# Nanobody variants against a bacterial anti-anti-sigma factor

Target, a bacterial anti-anti-sigma factor: MGVPLIEHDRYLLVPIQSRLTDTELSELRAALLRWVREQHPRGVMIDVTLLDVLDAYAVRTLSDVGHWARLGGAPTVVVGIRSEVAQAMDRFGLAFEEVATAPNWAEGLRVLAESA

Starting nanobody, numbered sequentially rather than by an antibody scheme: DVQLVESGGGLVNPGGSLRLSCAASGRSISNYIVGWFRQAPGKEREFVVAILPGGLTFDAVSLEGRFTISRDNAKNTVYLQINSLRPEDTAVYYCASMKVSNGQVVNSKKDYDYWGQGTLVTVSS

The two are predicted to dock like this:
Amino acid sequence: MGVPLIEHDRYLLVPIQSRLTDTELSELRAALLRWVREQHPRGVMIDVTLLDVLDAYAVRTLSDVGHWARLGGAPTVVVGIRSEVAQAMDRFGLAFEEVATAPNWAEGLRVLAESA
Amino acid sequence: DVQLVESGGGLVNPGGSLRLSCAASGRSISNYIVGWFRQAPGKEREFVVAILPGGLTFDAVSLEGRFTISRDNAKNTVYLQINSLRPEDTAVYYCASMKVSNGQVVNSKKDYDYWGQGTLVTVSS
Repeated sequence: MGVPLIEHDRYLLVPIQSRLTDTELSELRAALLRWVREQHPRGVMIDVTLLDVLDAYAVRTLSDVGHWARLGGAPTVVVGIRSEVAQAMDRFGLAFEEVATAPNWAEGLRVLAESA
Repeated sequence: DVQLVESGGGLVNPGGSLRLSCAASGRSISNYIVGWFRQAPGKEREFVVAILPGGLTFDAVSLEGRFTISRDNAKNTVYLQINSLRPEDTAVYYCASMKVSNGQVVNSKKDYDYWGQGTLVTVSS
């Protein structure tokens, strides 16, 4: 299933609705970074609320998006990491690096607004 | 192809409520993004609210949460509940849909493939 985008107040909102394959994650990364380069959003918010697992490739890929988007002028935040997913990430030594996290959209938007 | 038919529009008093229906035919819309847009006289068609296949919804912030979308896949129908109606809500309301793909913008009318004919909502001033 593809990942649709939402443009809100020059922010790019990215709701991931289901677990993505490694190929789909790579394609999402390329699409997001192209959009940042071409549209210059105020920031990027990636919503993972509907995901029940985040494996190493997903965490690395989304962190890469945050790194390169920031260099392109768009701070990035990941929102909606469920507590059970966060606990599993801790057990496997996974953490989002070079990208901020927040519990929900409202807090995510505040984070992005403060980073601008 | 997907065909969309809106219904439920009419004349309402300020502060009232109204439920619009968007009946789909031709294909199941369970895997489609469905959005509501509206066009007031003399204005461009603007985004109101959308629902994604996974059930996530997004509404225009300016509407202050007064517009709620829901989906009944068994009836192949999407609903728009409008509460606390105001005269500025007077518009033709359109249902639109698109199959999910990468990079579509949910709140941009440009990416929607299928549109209904619209249903008029008039809020007395």

All structures and effects on binding described here are computed, and none has been tested by experiment.

## CDR2 and the target's strands

The CDR2 mutations L52T and F58I together are predicted to impair binding. In the starting nanobody, L52 touches target P4, P15 and Q17, while F58 lies against target I6, P15 and W105. The variant cannot be placed reliably on the target. Both replacements are smaller and β-branched and may cover this largely nonpolar surface poorly, but their effects cannot be separated.

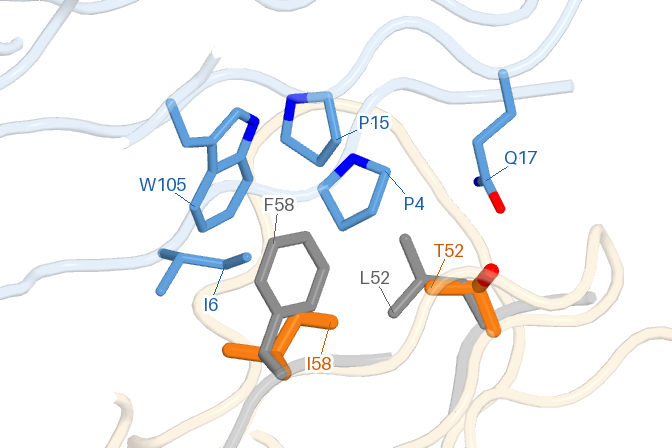
L52T and F58I near target P4, I6, P15, Q17 and W105, with the variant laid onto the earlier pose, old side chains in gray, new ones in orange and target residues in blue. Each close-up shows one of several predicted models, with close polar atoms joined by dashes; the text counts only contacts that most of the models share.

## CDR3 and the target's N-terminus

N102F, in CDR3, is predicted to improve binding. The asparagine touches target G2 and hydrogen-bonds to the backbone of V3. Phenylalanine gives up that bond but contacts target M1, G2 and V3 along with the helical residues E24, E27 and L28, and binder S101 gains a backbone hydrogen bond with V3. The ring probably helps by burying surface between the N-terminus and the helix, including the aliphatic parts of the glutamates. This variant becomes the parent sequence.

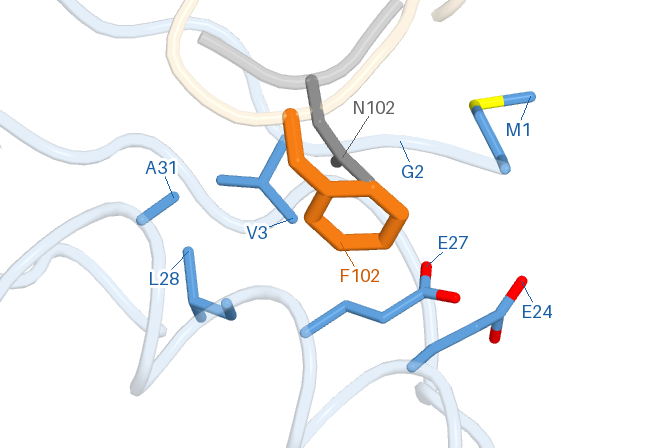
N102F beside target M1, G2, V3, E24, E27 and L28.

## Both loops along the interface

Combining L56I in CDR2 with the reversion F102N is predicted to impair binding. Isoleucine keeps the leucine's contact with target P15 and adds L50. Asparagine recovers its bond to target V3 but no longer reaches the helix, and the backbone bond from binder S101 disappears. The reversion is the likelier cause, given the previous variant, although L56I is not tested alone.

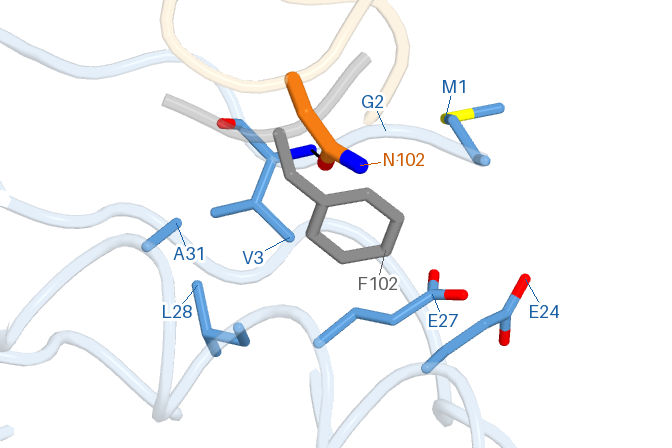
F102N beside target M1, G2, V3, E24, E27 and L28.

For the CDR3 pair S101L and V106W, the prediction is greatly impaired binding. In the parent sequence, binder S101 and V106 form backbone hydrogen bonds with target V3 and L5, respectively, and V106 also touches P4 and I6. No dependable pose emerges for the variant. Added bulk at either position could disturb this close backbone pairing.

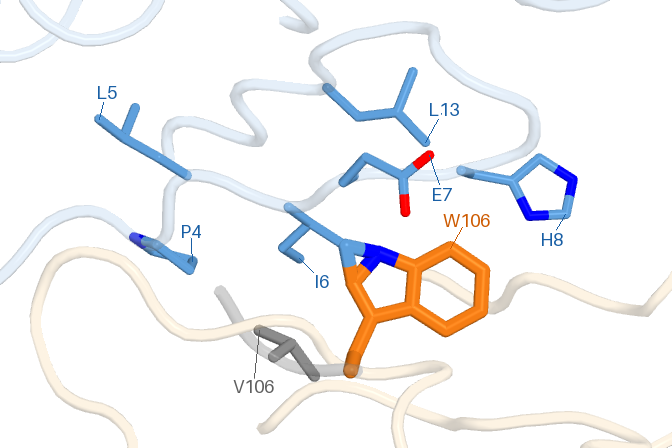
V106W near target P4, L5, I6, E7 and H8.

F58L in CDR2 with Q104I in CDR3 is predicted to impair binding severely. The parent's F58 contacts target I6 and W105, and its Q104 makes a backbone hydrogen bond with target L5. The variant's placement is uncertain, so the cause could be the missing ring, the β-branched residue in CDR3, or both.

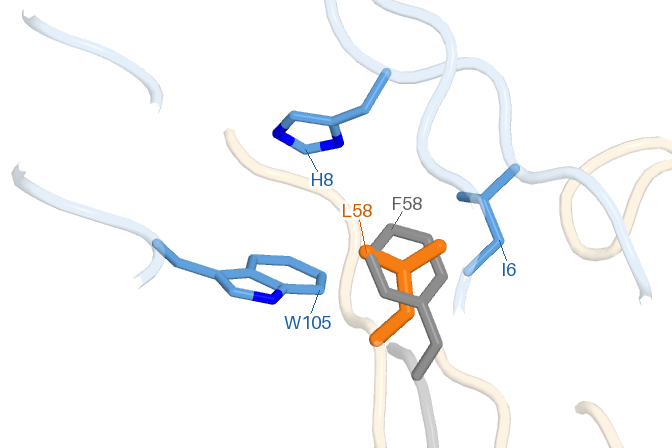
F58L near target I6, H8 and W105.

L56W in CDR2 leaves predicted binding essentially unchanged. Leucine touches only target P15, whereas tryptophan spreads over I6, P15, Q17, L50 and W105. The contacts do not explain why this wider coverage brings no benefit, and the parent sequence keeps L56.

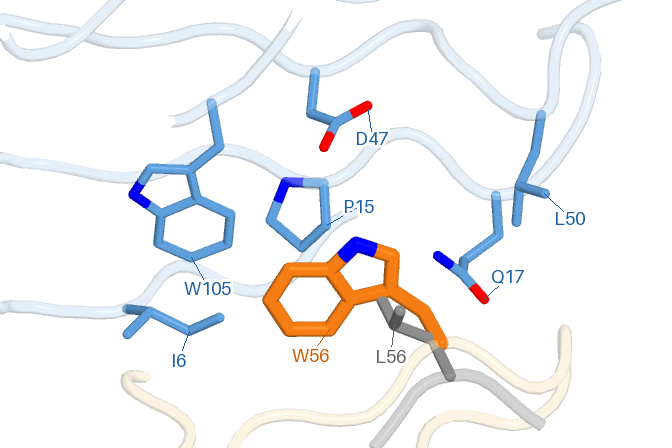
L56W among target I6, P15, Q17, L50 and W105.

Together, F102V and Q104I in CDR3 are predicted to impair binding sharply. Valine is probably too short to span the target's N-terminus and helix as F102 does, while isoleucine replaces a residue whose backbone pairs with target L5. The variant has no reliable pose. Q104I has now appeared in two such variants, but never on its own.

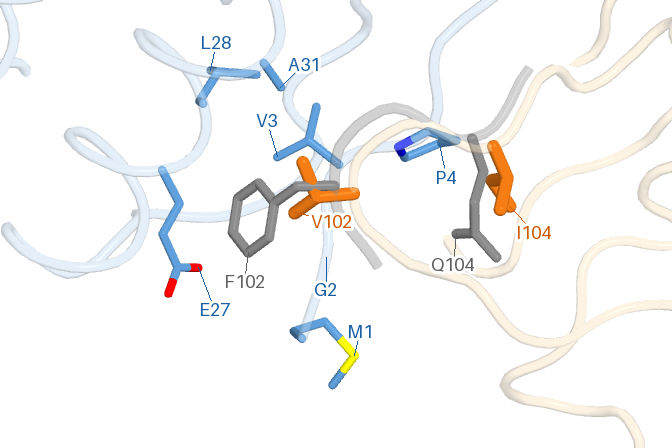
F102V and Q104I near target M1, G2, V3, P4, E27 and L28.

## The CDR2 face and the CDR3 tip

L52W, in CDR2, is predicted to improve binding. The parent's leucine contacts target P4 and Q17, while tryptophan contacts I6, P15 and Q17. Backbone hydrogen bonds from binder G54 to target Q17 and from binder G103 to target V3 are lost, as is the contact of binder V106 with I6. The broad indole's fit against the nonpolar strand residues apparently outweighs these losses. W52 joins F102 in the parent sequence.

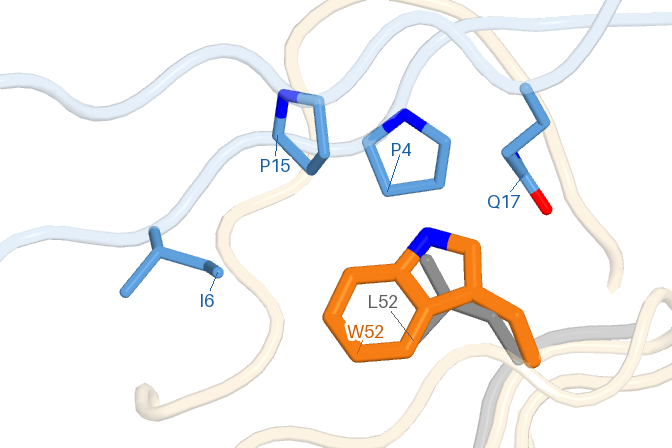
L52W among target P4, I6, P15 and Q17.

With S101Y in CDR3, predicted binding is greatly impaired. Serine's backbone hydrogen bond with target V3 is lost, and tyrosine only grazes G2, V3 and P4. Binder V105 picks up contacts with target L5, I6 and E7, which suggests that the loop shifts. Together with the earlier variant containing S101L, this points to a need for a small residue here.

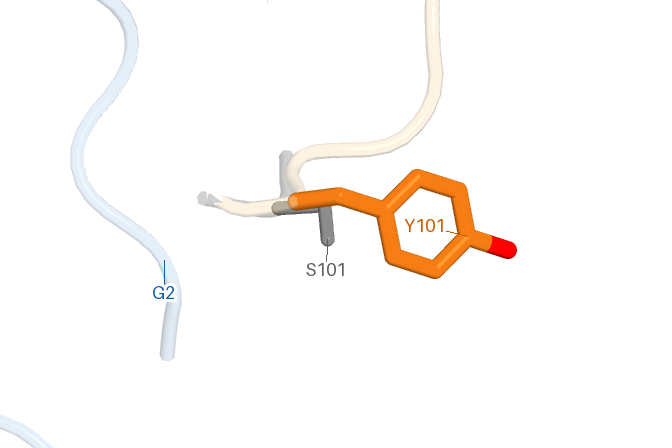
S101Y near target G2.

W52H in CDR2 is predicted to impair binding markedly. Tryptophan covers target I6, P15 and Q17, whereas the histidine variant cannot be positioned with confidence. Histidine is more polar than either tryptophan or the original leucine, so hydrophobic surface probably matters more here than aromaticity alone.

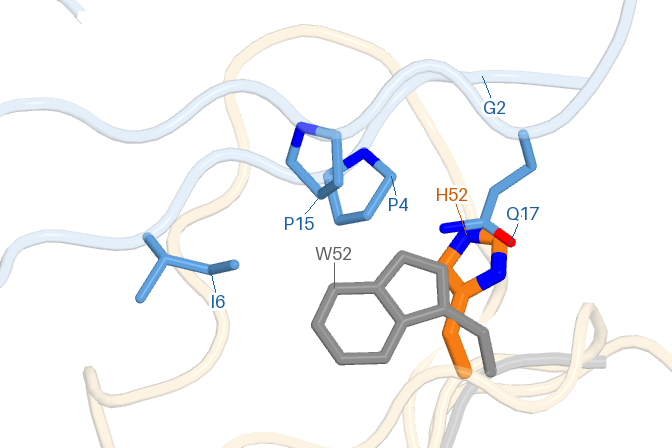
W52H near target P4, I6, P15 and Q17.

A large impairment of binding is predicted for F102A in CDR3. The mutation removes the ring that links target M1, G2 and V3 with E24, E27 and L28, and no trustworthy pose remains. Alanine offers neither that reach nor the side-chain hydrogen bond of the original asparagine, which may explain the size of the effect.

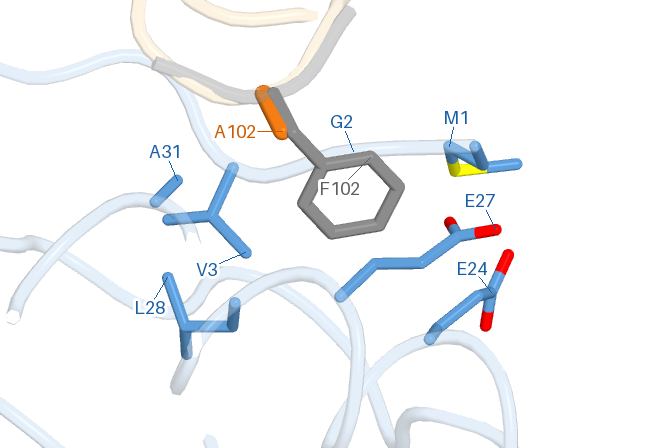
F102A near target M1, G2, V3, E24, E27 and L28.

The CDR2 pair L56W and F58Y is predicted to improve binding. W56 again extends a contact with target P15 to include I6, Q17, L50 and W105. Y58 keeps the phenylalanine's contacts with target I6 and W105, while binder framework residue V61 loses touch with target H8. With W52, the new rings may form a continuous aromatic surface, though this variant alone cannot divide the credit. Both mutations enter the parent sequence.

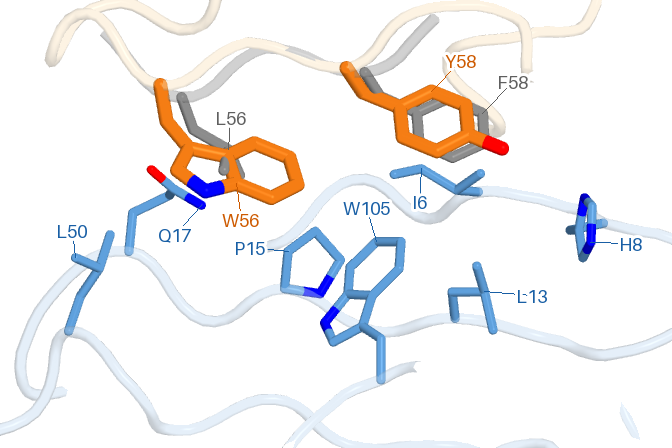
L56W and F58Y among target I6, P15, Q17, L50 and W105.

The CDR3 reversion F102N, now on its own, is predicted to impair binding. Asparagine again touches target G2 and bonds to the V3 backbone, but the helix contacts and the backbone bond from binder S101 are lost. The ring at position 102 thus appears to remain useful alongside the remodeled CDR2.

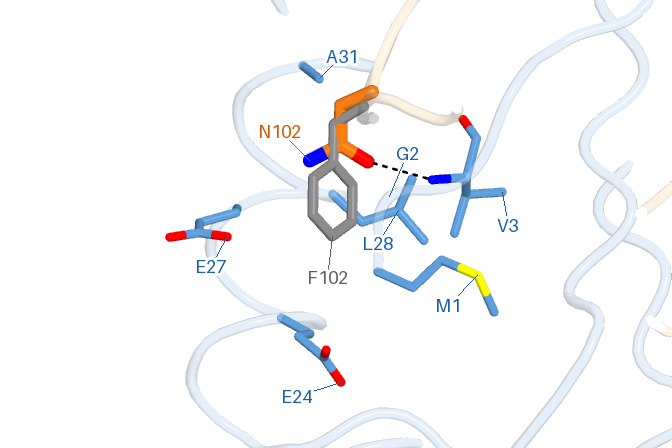
F102N beside target M1, G2, V3, E24, E27 and L28.

## Binder residues around target I6

Y58I in CDR2 is predicted to impair binding substantially. Tyrosine contacts both target I6 and W105, but isoleucine reaches only I6. New contacts from binder W52, V61 and V105 to target P4, H8 and L5, respectively, do not compensate. A ring that reaches the target's tryptophan seems important, consistent with the earlier variants containing F58I or F58L.

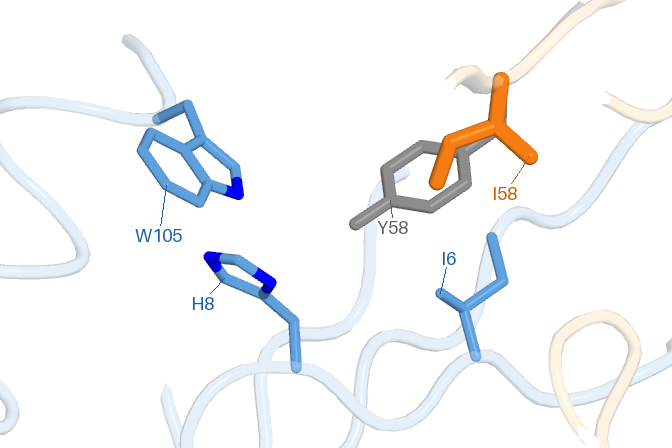
Y58I near target I6, H8 and W105.

Y58F, at the same position, has no appreciable effect on predicted binding. Either ring contacts target I6 and W105, so the hydroxyl appears dispensable. This suggests that the earlier paired gain comes mainly from L56W, which may pay off only once W52 is present. The parent sequence retains Y58.

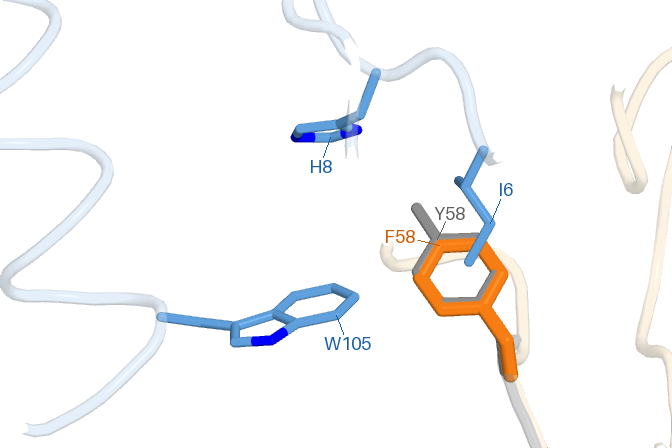
Y58F near target I6, H8 and W105.

V106I in CDR3 is predicted to impair binding greatly. Isoleucine keeps valine's backbone hydrogen bond with target L5 and adds contacts with P4 and I6. Elsewhere, binder W52 trades target I6 for P4, binder W56 loses target W105, and binder V105 gains L5 and I6. One extra methylene may be enough to crowd the CDR2 rings out of position, in keeping with the earlier variant containing V106W.

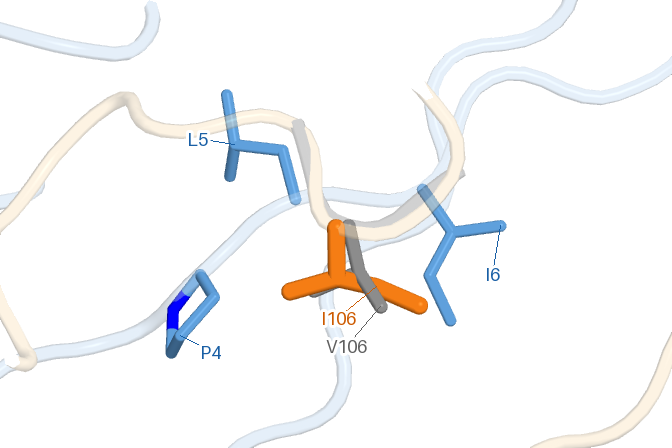
V106I beside target P4, L5 and I6.

## The whole interface

The best design carries L52W, L56W, F58Y and N102F. It has a confidently modeled interface and is predicted to bind far better than the starting nanobody.

Final sequence: DVQLVESGGGLVNPGGSLRLSCAASGRSISNYIVGWFRQAPGKEREFVVAIWPGGWTYDAVSLEGRFTISRDNAKNTVYLQINSLRPEDTAVYYCASMKVSFGQVVNSKKDYDYWGQGTLVTVSS

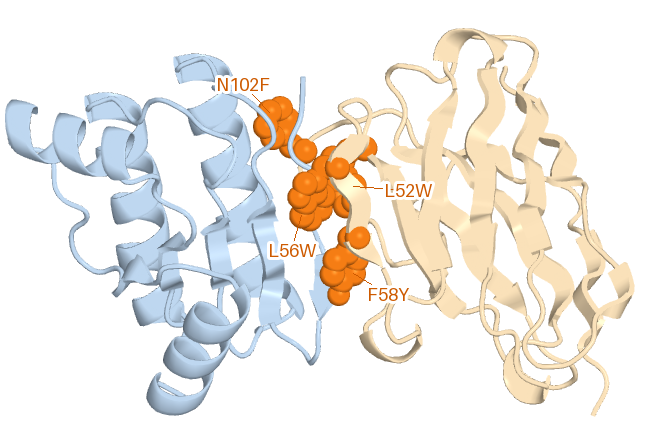
The final complex, with the target in pale blue, the binder in pale orange and the side chains that differ from the start as orange spheres.

The predictions favor a binder that pairs its CDR3 backbone with the target's N-terminal segment and sets aromatic side chains on either side. Binder S101 bonds with target V3, Q104 and V106 with L5, and N107 with the backbone of E7. Nonpolar contacts from binder I33 in CDR1 to target P4, V100 to G2 and P4, and V105 to W35 surround this pairing.

On one side, phenylalanine at binder position 102 bridges the target's N-terminus and the helix bearing E24, E27 and L28. On the other, the patch formed by target I6, P15, Q17, L50 and W105 favors tryptophans at binder positions 52 and 56, with tyrosine or phenylalanine at 58.

The predictions argue against small or polar residues at binder positions 52 and 102, aliphatic residues at 58, and side chains larger than serine at 101 or valine at 106. Q104 is best retained, although the evidence comes only from paired mutations. Added contacts appear useful only when the CDR3 pairing and the fit of the neighboring rings are largely preserved.